# Editing a minibinder against a Rhabditida TFR_dimer domain protein

The target was a TFR_dimer domain-containing protein from Rhabditida, and the sequence used may represent just one domain. Its binding site lay mainly on helices, with some adjoining loops, and mixed nonpolar side chains with polar and charged ones. The binder was a 90-residue miniprotein. Every structure and binding outcome here came from computation, not experiment.

Target sequence: MLTDYVRLMDGNLRKNGITTALGPEFYVKAMQHLSVALEEFGNAADRLQHYVGAIHSGEKGVTIRQLEQLNSRIQLLERAFISEQGIYPERSFYRHVVFAASEMNDYGGVTFALIMDPVQKWLQATSESERQHWLETVKLGFTRLQYAIESATLTIKFEYGY

Starting binder, the first lead: GESYVSKAYERLRKIKAFLKFIYLVLLFLFFNGDDDDDDDDEIEAKVDRLMKIAEENGVDPSDLGMSEDELRRQLFFLISIFSGSRIRRR

Co-folded model of the target and the binder:
């Protein structure tokens, strides 16, 4: 599904200023890596939802301790999307403005801001040195988002060798 | 007891929806943002298209913790910034 959109967009590539500055090789690879990370997360999440569903239906009996461990893993999952200090840890525009009224603000706004805050700074830059700095920060944002999703996947796997 | 199971289901569902949404927004913005000086009607058309893409991929505004109107306003703002047509154009 998401892979289909990447192939469709790639075949009809229409670049903007930031995409041109990143270069098509970087941008396409970064989006492909995100797509793979999302598919792997989706698979792990589906398996966990199936496990949770089996508990709910009574097919699987679990102890109170096991339920607490499940809840703890879900809490750790949410933490995977809280970035370390980025460019604007307390004043991130996209975290605090775009998602401020949303339940998703705690784990959603930060991940999106990793890329979009530096894009905004790149657009505003007035020197070549400043523009290059923010361009590299945008690239780092893509990598950081990929790692956050991959970390989330590892957090919700229940067993070694999964 | 039972609330743990219901809560876990809901959290997983919302996180999946949110991550898919972030991916679609990034894809859309970076492939569809290079029309210099989009007017409000052009930006609204892009919002409409992105909302349709999200719907086709099973992303519901309620899963993101927003009403449809809130989501549309946020997307309008994002597209406006990304196109460079409204804010800090110099």
């Amino acid at each position: 599904m998401l892979t289909d959109y990447v192939r469709l967009m790639d075949g009809n590539l229409r670049k903007n200023g930031i995409t041109t500055a990143l270069g098509p090789e970087f941008y396409v690879k970064a989006m492909q890596h995100l797509s793979v990370a999302l598919e792997e997360f989706g698979n792990a999440a589906d398996r966990l939802q199936h496990y949770v569903g089996a508990i709910h239906s009574g097919e699987k009996g679990v102890t109170i301790r096991q339920l607490e461990q499940l809840n703890s893993r879900i809490q750790l999952l949410e933490r995977a999307f809280i970035s370390e200090q980025g460019i604007y840890p307390e004043r991130s525009f996209y975290r605090h403005v775009v998602f401020a009224a949303s339940e998703m603000n705690d784990y959603g706004g930060v991940t999106f801001a990793l890329i979009m805050d530096p894009v905004q700074k790149w657009l505003q830059a007035t020197s070549e040195s400043e523009r290059q700095h923010w361009l590299e920060t945008v690239k780092l944002g893509f990598t950081r988002l990929q790692y956050a999703i991959e970390s989330a996947t590892l957090t919700i796997k229940f067993e070694y060798g999964y | 007891g039972e609330s743990y199971v219901s809560k876990a289901y809901e959290r997983l569902r919302k996180i999946k929806a949110f991550l898919k949404f972030i991916y679609l927004v990034l894809l859309f913005l970076f492939f569809n943002g290079d029309d210099d000086d989009d007017d409000d009607d052009e930006i609204e058309a892009k919002v409409d298209r992105l909302m349709k893409i999200a719907e086709e991929n099973g992303v519901d505004p309620s899963d993101l913790g927003m009403s449809e109107d809130e989501l549309r306003r946020q997307l309008f703002f994002l597209i406006s910034i990304f196109s460079g047509s409204r804010i800090r154009r110099r």

## Trial 1: p.Val5Leu and p.Phe30Met

Both edits fell in the binder's first helix. Val5 rested against target Val52, Ile55 and His56. Phe30 nestled among target Ile18, Leu22, Ile115 and Phe142, its backbone hydrogen-bonded to Thr19.

Upon these edits, the complex was predicted to form about as readily, so the current lead stayed. Leu5 added target Leu67, while Met30 traded the ring's partners for Tyr27. A gain may have offset a loss, or flexible, nonpolar methionine may have been an adequate substitute.

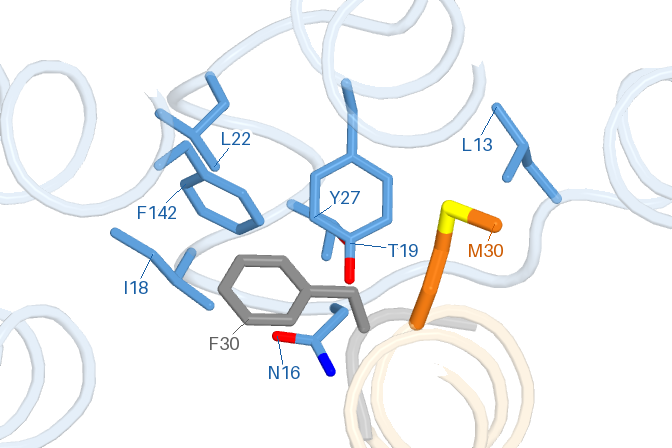
Close-up of p.Phe30Met near target Ile18, Leu22, Tyr27 and Phe142, with the old side chain gray, the new one orange and target residues blue. Each close-up shows one of several predicted models, with close polar atoms joined by dashes; the text counts only contacts that most of the models share.

## Trial 2: p.Leu19Ile and p.Phe77Gln

Binder Leu19, in the first helix, met target Leu38, Phe41 and Phe81. Binder Phe77, in the third, touched target Phe93.

Relative to the current lead, the variant was a poorer predicted binder and was dropped. Ile19 kept its partners and added target Ile149, but Gln77 found no stable contact. Either the lost aromatic pairing or isoleucine's branching close to the backbone could have contributed.

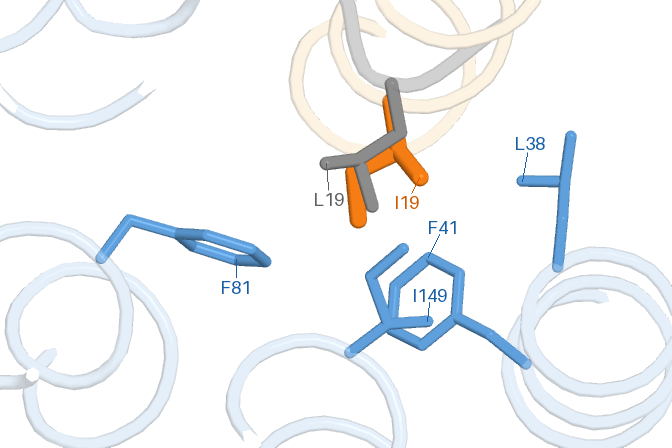
Close-up of p.Leu19Ile with target Leu38, Phe41, Phe81 and Ile149.

## Trial 3: p.Tyr23Val and p.Ile53Val

Binder Tyr23, in the first helix, spanned target Leu2, Val6, Met31, Leu34, Ser35 and Leu38. Binder Ile53, in the second, leaned on target Tyr5.

The outcome was a predicted loss of binding, and neither edit was kept. Val53 still reached target Tyr5, but Val23 retained only Leu2 and Leu38. Valine was probably too short to cover the surface that the ring had.

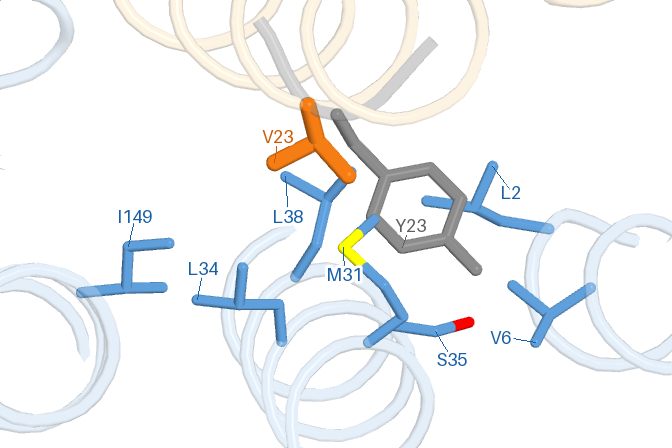
Close-up of p.Tyr23Val with target Leu2, Val6, Met31, Leu34, Ser35 and Leu38.

## Trial 4: p.Leu12Lys and p.Phe31Tyr

In the binder's first helix, Leu12 sat against target Leu48, Gln49 and Ile74, and Phe31 against target Met9, Leu13 and Tyr27.

The computed verdict was greatly reduced binding, and the pair was discarded. The variant could not be placed reliably, leaving its contacts unknown. Burying lysine's charge or tyrosine's hydroxyl among nonpolar neighbors may have been costly.

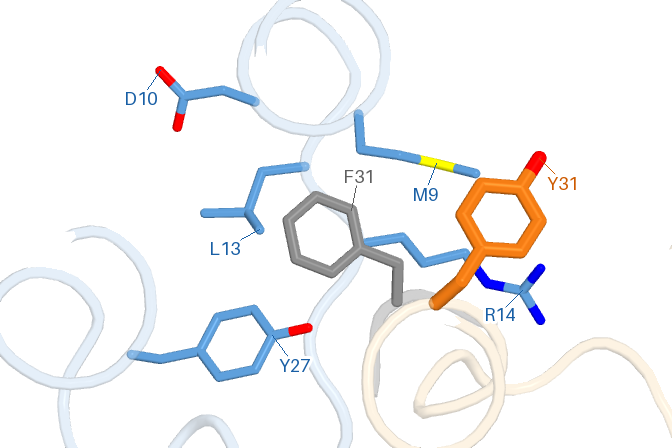
Close-up of p.Phe31Tyr, laid onto the earlier design's pose, with target Met9, Leu13 and Tyr27.

## Trial 5: p.Tyr9His and p.Gln74Glu

Binder Tyr9, in the first helix, touched target Val52. Binder Gln74, in the third, touched target Val98.

This mutant looked like a wash in the predictions, and the current lead stood. The binder shifted, with His9 contacting target Gln49 and forming a backbone hydrogen bond to it, while Glu74 only grazed target Gly109. Neither original contact seemed essential.

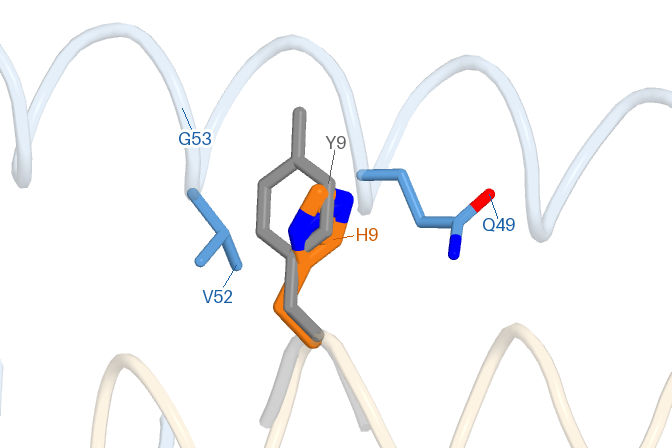
Close-up of p.Tyr9His with target Gln49, Val52 and Gly53.

## Trial 6: p.Asp35Thr and p.Phe77Asn

Binder Asp35, in the loop after the first helix, formed a salt bridge with target Arg14. Binder Phe77 lay against target Phe93.

Upon these edits, the complex was predicted to form more readily, and the variant became the current lead. Thr35 merely brushed target Arg14, and Asn77 had no lasting partner, so their own contacts did not explain the gain. The binder had moved, bringing its Phe30 against target Thr19 and its Asp34 against Gly17, which may have helped. Losing the ring at position 77 was therefore unlikely to explain trial 2 by itself.

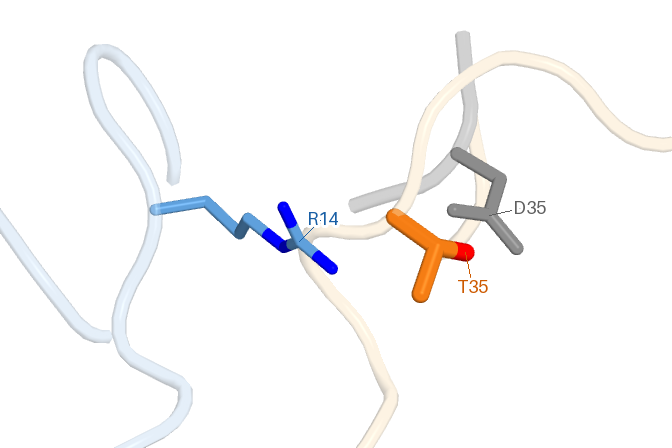
Close-up of p.Asp35Thr with target Arg14.

## Trial 7: p.Leu26Val and p.Met66Gln

Binder Leu26, in the first helix, contacted target Met31 and Ile115 and made a backbone hydrogen bond to Tyr27. Binder Met66, in a loop, had no consistent partner in this pose.

Relative to the current lead, the variant was a far poorer predicted binder and was rejected. The pose moved, and Val26 met target Met31 and Phe142 but lost Ile115 and the hydrogen bond. Gln66 remained unengaged, making shorter, less helix-friendly valine the likelier cause.

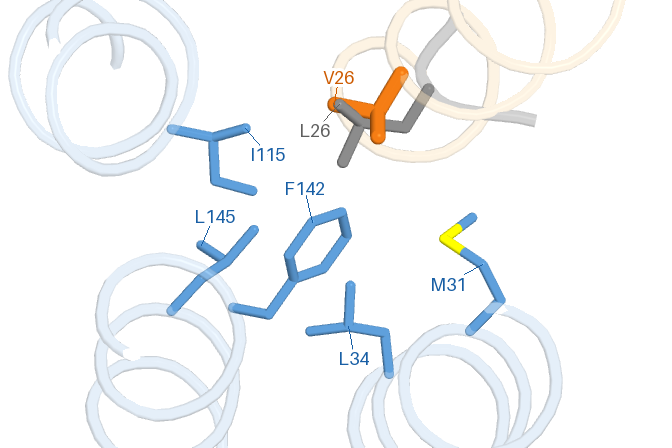
Close-up of p.Leu26Val with target Met31, Ile115 and Phe142.

## Trial 8: p.Arg13Val and p.Phe30Gly

In the binder's first helix, Arg13 skimmed target Gln49. Phe30 was surrounded by target Ile18, Thr19, Leu22, Tyr27, Ile115 and Phe142.

The outcome was a loss of modelled binding, so the current lead remained. The binder shifted, Val13 stayed marginal, and Gly30 offered only a backbone hydrogen bond to target Tyr27. Unlike methionine in trial 1, glycine supplied no nonpolar bulk, and it may also have loosened the helix.

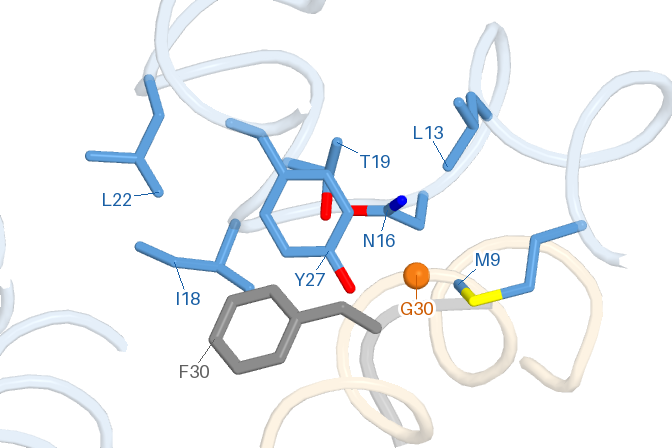
Close-up of p.Phe30Gly with target Ile18, Thr19, Leu22 and Tyr27.

## Trial 9: p.Ala8Ile and p.Lys14Arg

Both positions lay in the binder's first helix. Ala8 scarcely reached target Ile74, and Lys14 had no persistent contact.

The predicted verdict was improved binding, and this variant became the current lead. In an adjusted pose, Ile8 fitted against target Val52, Leu70 and Asn71, Arg14 formed a salt bridge with target Glu78, and binder Arg11 gained a hydrogen bond to target Asn71. Filling a nonpolar gap and pairing opposite charges could both have helped, but their shares were not separated.

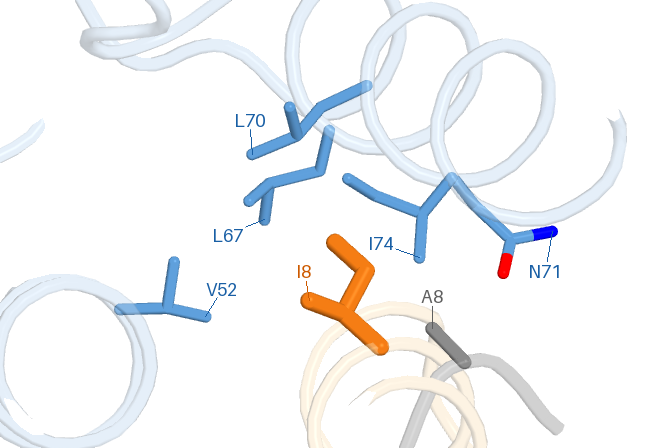
Close-up of p.Ala8Ile with target Val52, Leu70, Asn71 and Ile74.

## Trial 10: p.Tyr4His and p.Asp36Phe

Binder Tyr4, early in the first helix, lay along target Leu67, Glu68 and Asn71. Binder Asp36, in the following loop, made a salt bridge with target Arg14.

The mutant's computed binding looked much the same, and it was not adopted. His4 still met target Leu67 and Glu68, while Phe36 settled on nothing. The lost salt bridge apparently mattered little, as is common for exposed charge pairs.

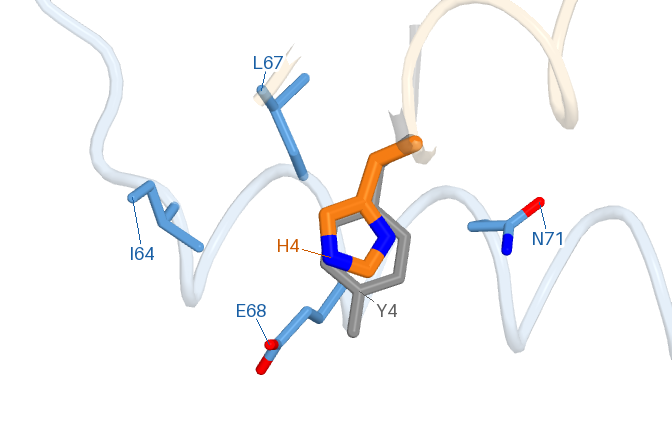
Close-up of p.Tyr4His with target Leu67, Glu68 and Asn71.

## Trial 11: p.Leu12Glu and p.Phe82Leu

Binder Leu12 contacted target Leu48, Gln49, Ile74 and Ile156. Binder Phe82, in the third helix, met target Ile18, Met116 and Val119.

Upon these edits, the complex was expected to form less readily, and both were dropped. Glu12 touched target Ala45 and Leu48 and hydrogen-bonded to Gln49, but lost both isoleucines. Leu82 kept only target Met116. Together with trial 4, this suggested that position 12 disfavored either charge, though the smaller residue at 82 may have shared the blame.

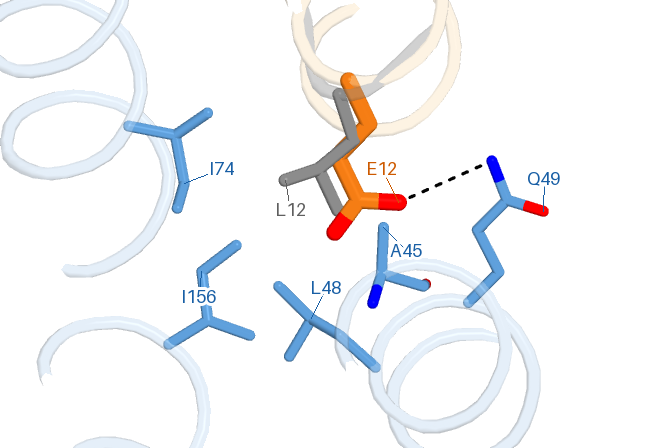
Close-up of p.Leu12Glu with target Ala45, Leu48, Gln49, Ile74 and Ile156.

## Trial 12: p.Ile8Val and p.Leu75Gln

Binder Ile8 sat against target Val52, Leu70 and Asn71. Binder Leu75, in the third helix, only grazed target Ile87.

Relative to the current lead, the variant was predicted to bind more weakly and was set aside. Val8 exchanged isoleucine's partners for target Ile74, and Gln75 made no regular contact. Position 8 seemed to need isoleucine's reach, consistent with trial 9.

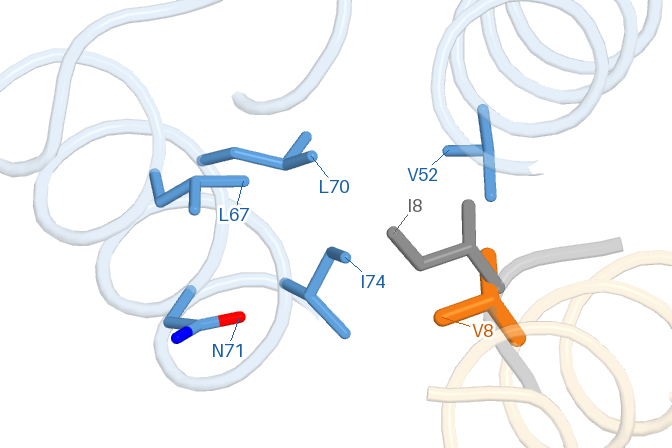
Close-up of p.Ile8Val with target Val52, Leu70, Asn71 and Ile74.

## Trial 13: p.Tyr9Phe and p.Asp63Asn

Binder Tyr9 now touched target Gln49 and made a backbone hydrogen bond to it. Binder Asp63, in a loop, brushed target Ile82.

The outcome was no real change in predicted binding, so the current lead held. Phe9 lay against target Gln49 and Val52, and Asn63 had no steady partner. As with histidine in trial 5, tyrosine's hydroxyl appeared dispensable.

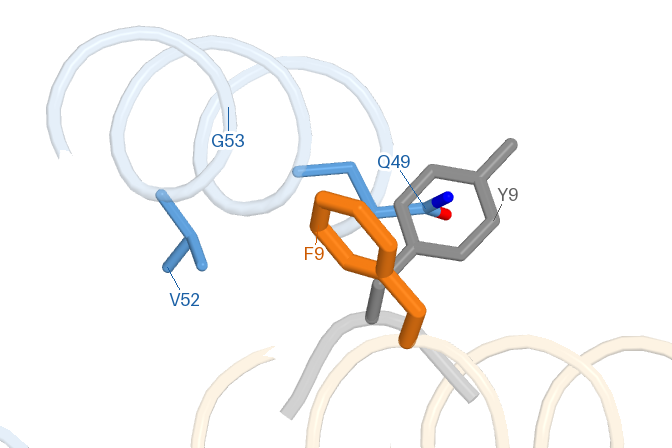
Close-up of p.Tyr9Phe with target Gln49, Val52 and Gly53.

## Trial 14: p.Phe21Arg and p.Leu75Met

Binder Phe21, in the first helix, rested on target Ile87, which binder Leu75 also skimmed.

The modelled verdict was sharply reduced binding, and the edits were discarded. No trustworthy arrangement of the complex emerged. Replacing a ring with a charge beside isoleucine was the more drastic change, but both trials altering Leu75 lost ground, so that leucine may also have mattered, perhaps to the binder's fold.

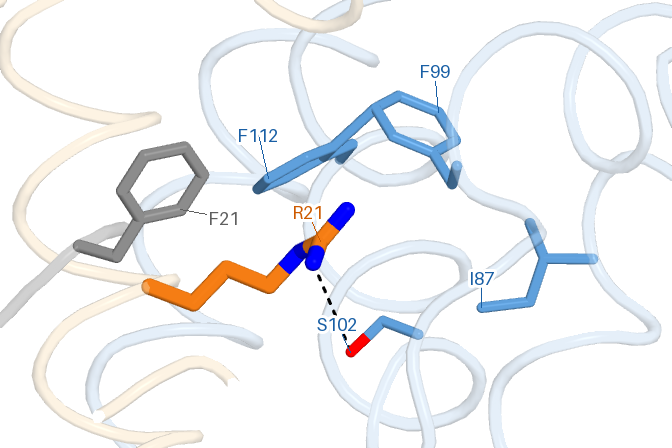
Close-up of p.Phe21Arg with target Ile87, Phe99, Ser102 and Phe112.

## Trial 15: p.Leu27Val and p.Leu78Ser

Binder Leu27, in the first helix, contacted target Tyr5 and Met31. Binder Leu78, in the third, met target Tyr88, Phe112 and Met116.

This mutant looked like a step backward in the predictions and was not kept. Val27 reached only target Val6, and Ser78 hardly met Met116. Both edits removed nonpolar bulk from hydrophobic patches, so either could have been responsible.

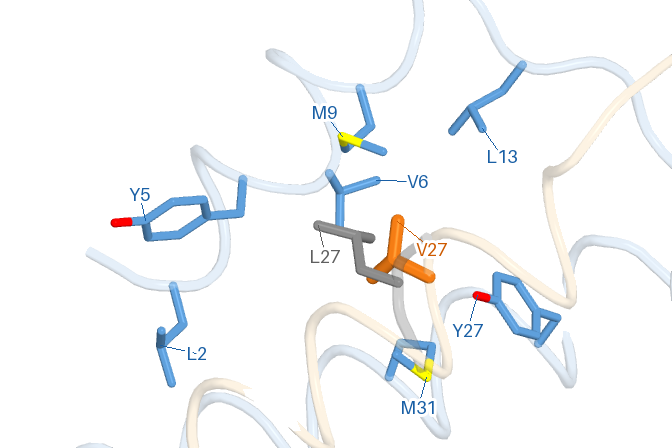
Close-up of p.Leu27Val with target Tyr5, Val6 and Met31.

## Trial 16: p.Tyr4Arg and p.Ile15Trp

In the binder's first helix, Tyr4 lay along target Leu67, Glu68 and Asn71, and Ile15 against target Phe41, Leu77 and Glu78.

Upon these edits, the complex was computed to form about as readily, leaving the current lead in place. Arg4 formed a salt bridge with target Glu68, and Trp15 added Phe81 and Met104. However, the pose shifted and binder Arg14 lost its bridge to target Glu78, perhaps cancelling those gains.

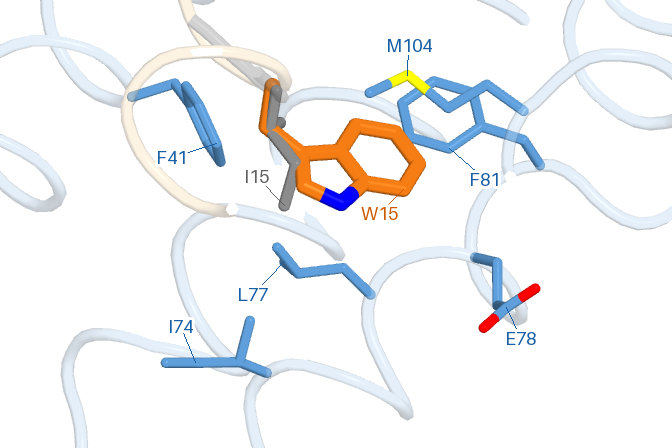
Close-up of p.Ile15Trp with target Phe41, Leu77, Glu78, Phe81 and Met104.

## Trial 17: p.Tyr23Glu and p.Asp36Leu

Binder Tyr23 covered target Met31, Ser35 and Leu38, while binder Asp36 paired with target Arg14.

Relative to the current lead, the variant was a much poorer predicted binder and was rejected. Glu23 kept only target Leu38, and Leu36 touched target Lys15 and Asn16. Since trial 10 had tolerated losing Asp36, the likelier cause was a carboxylate replacing a ring on a largely nonpolar surface.

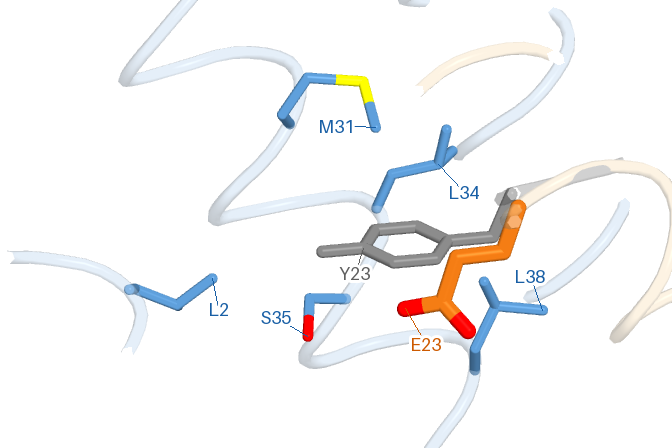
Close-up of p.Tyr23Glu with target Met31, Ser35 and Leu38.

## The final design and what the target wants

The best design came from trial 9 and carried p.Ala8Ile, p.Lys14Arg, p.Asp35Thr and p.Phe77Asn. It was predicted to bind better than the start, with a confidently modelled interface.

Final binder: GESYVSKIYERLRRIKAFLKFIYLVLLFLFFNGDTDDDDDDEIEAKVDRLMKIAEENGVDPSDLGMSEDELRRQLFNLISIFSGSRIRRR

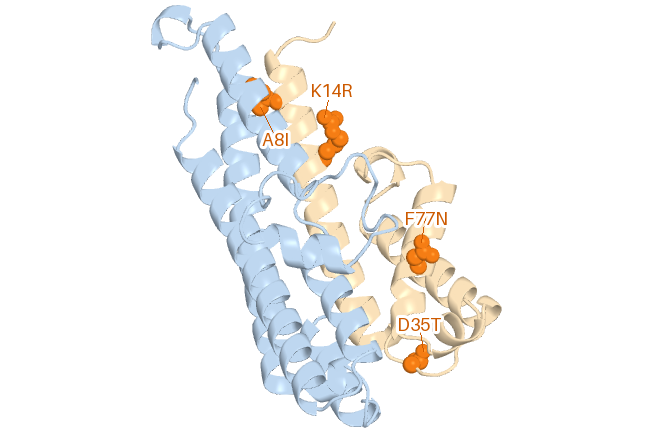
The whole final complex, with the target pale blue, the binder pale orange and side chains that differ from the start as orange spheres.

Because edits came in pairs, preferences at single positions remained inferences. The predictions favored a long binder helix with a substantial nonpolar face: isoleucine at 8, leucine at 12, 19, 26 and 27, aromatic rings at 21, 23 and 31, and phenylalanine or possibly methionine at 30. Leu78 and Phe82 in the binder's third helix extended that surface around target Met116.

Beside this face, the favored design paired binder Arg11 and Arg14 with target Glu78, and binder Lys16 with target Asp46. Binder positions 4 and 9 accepted varied side chains, 15 accommodated tryptophan, and the salt bridges from 35 and 36 seemed optional. The predictions argued against charges at binder positions 12, 21 and 23, and against shrinking the nonpolar face to valine, serine or glycine.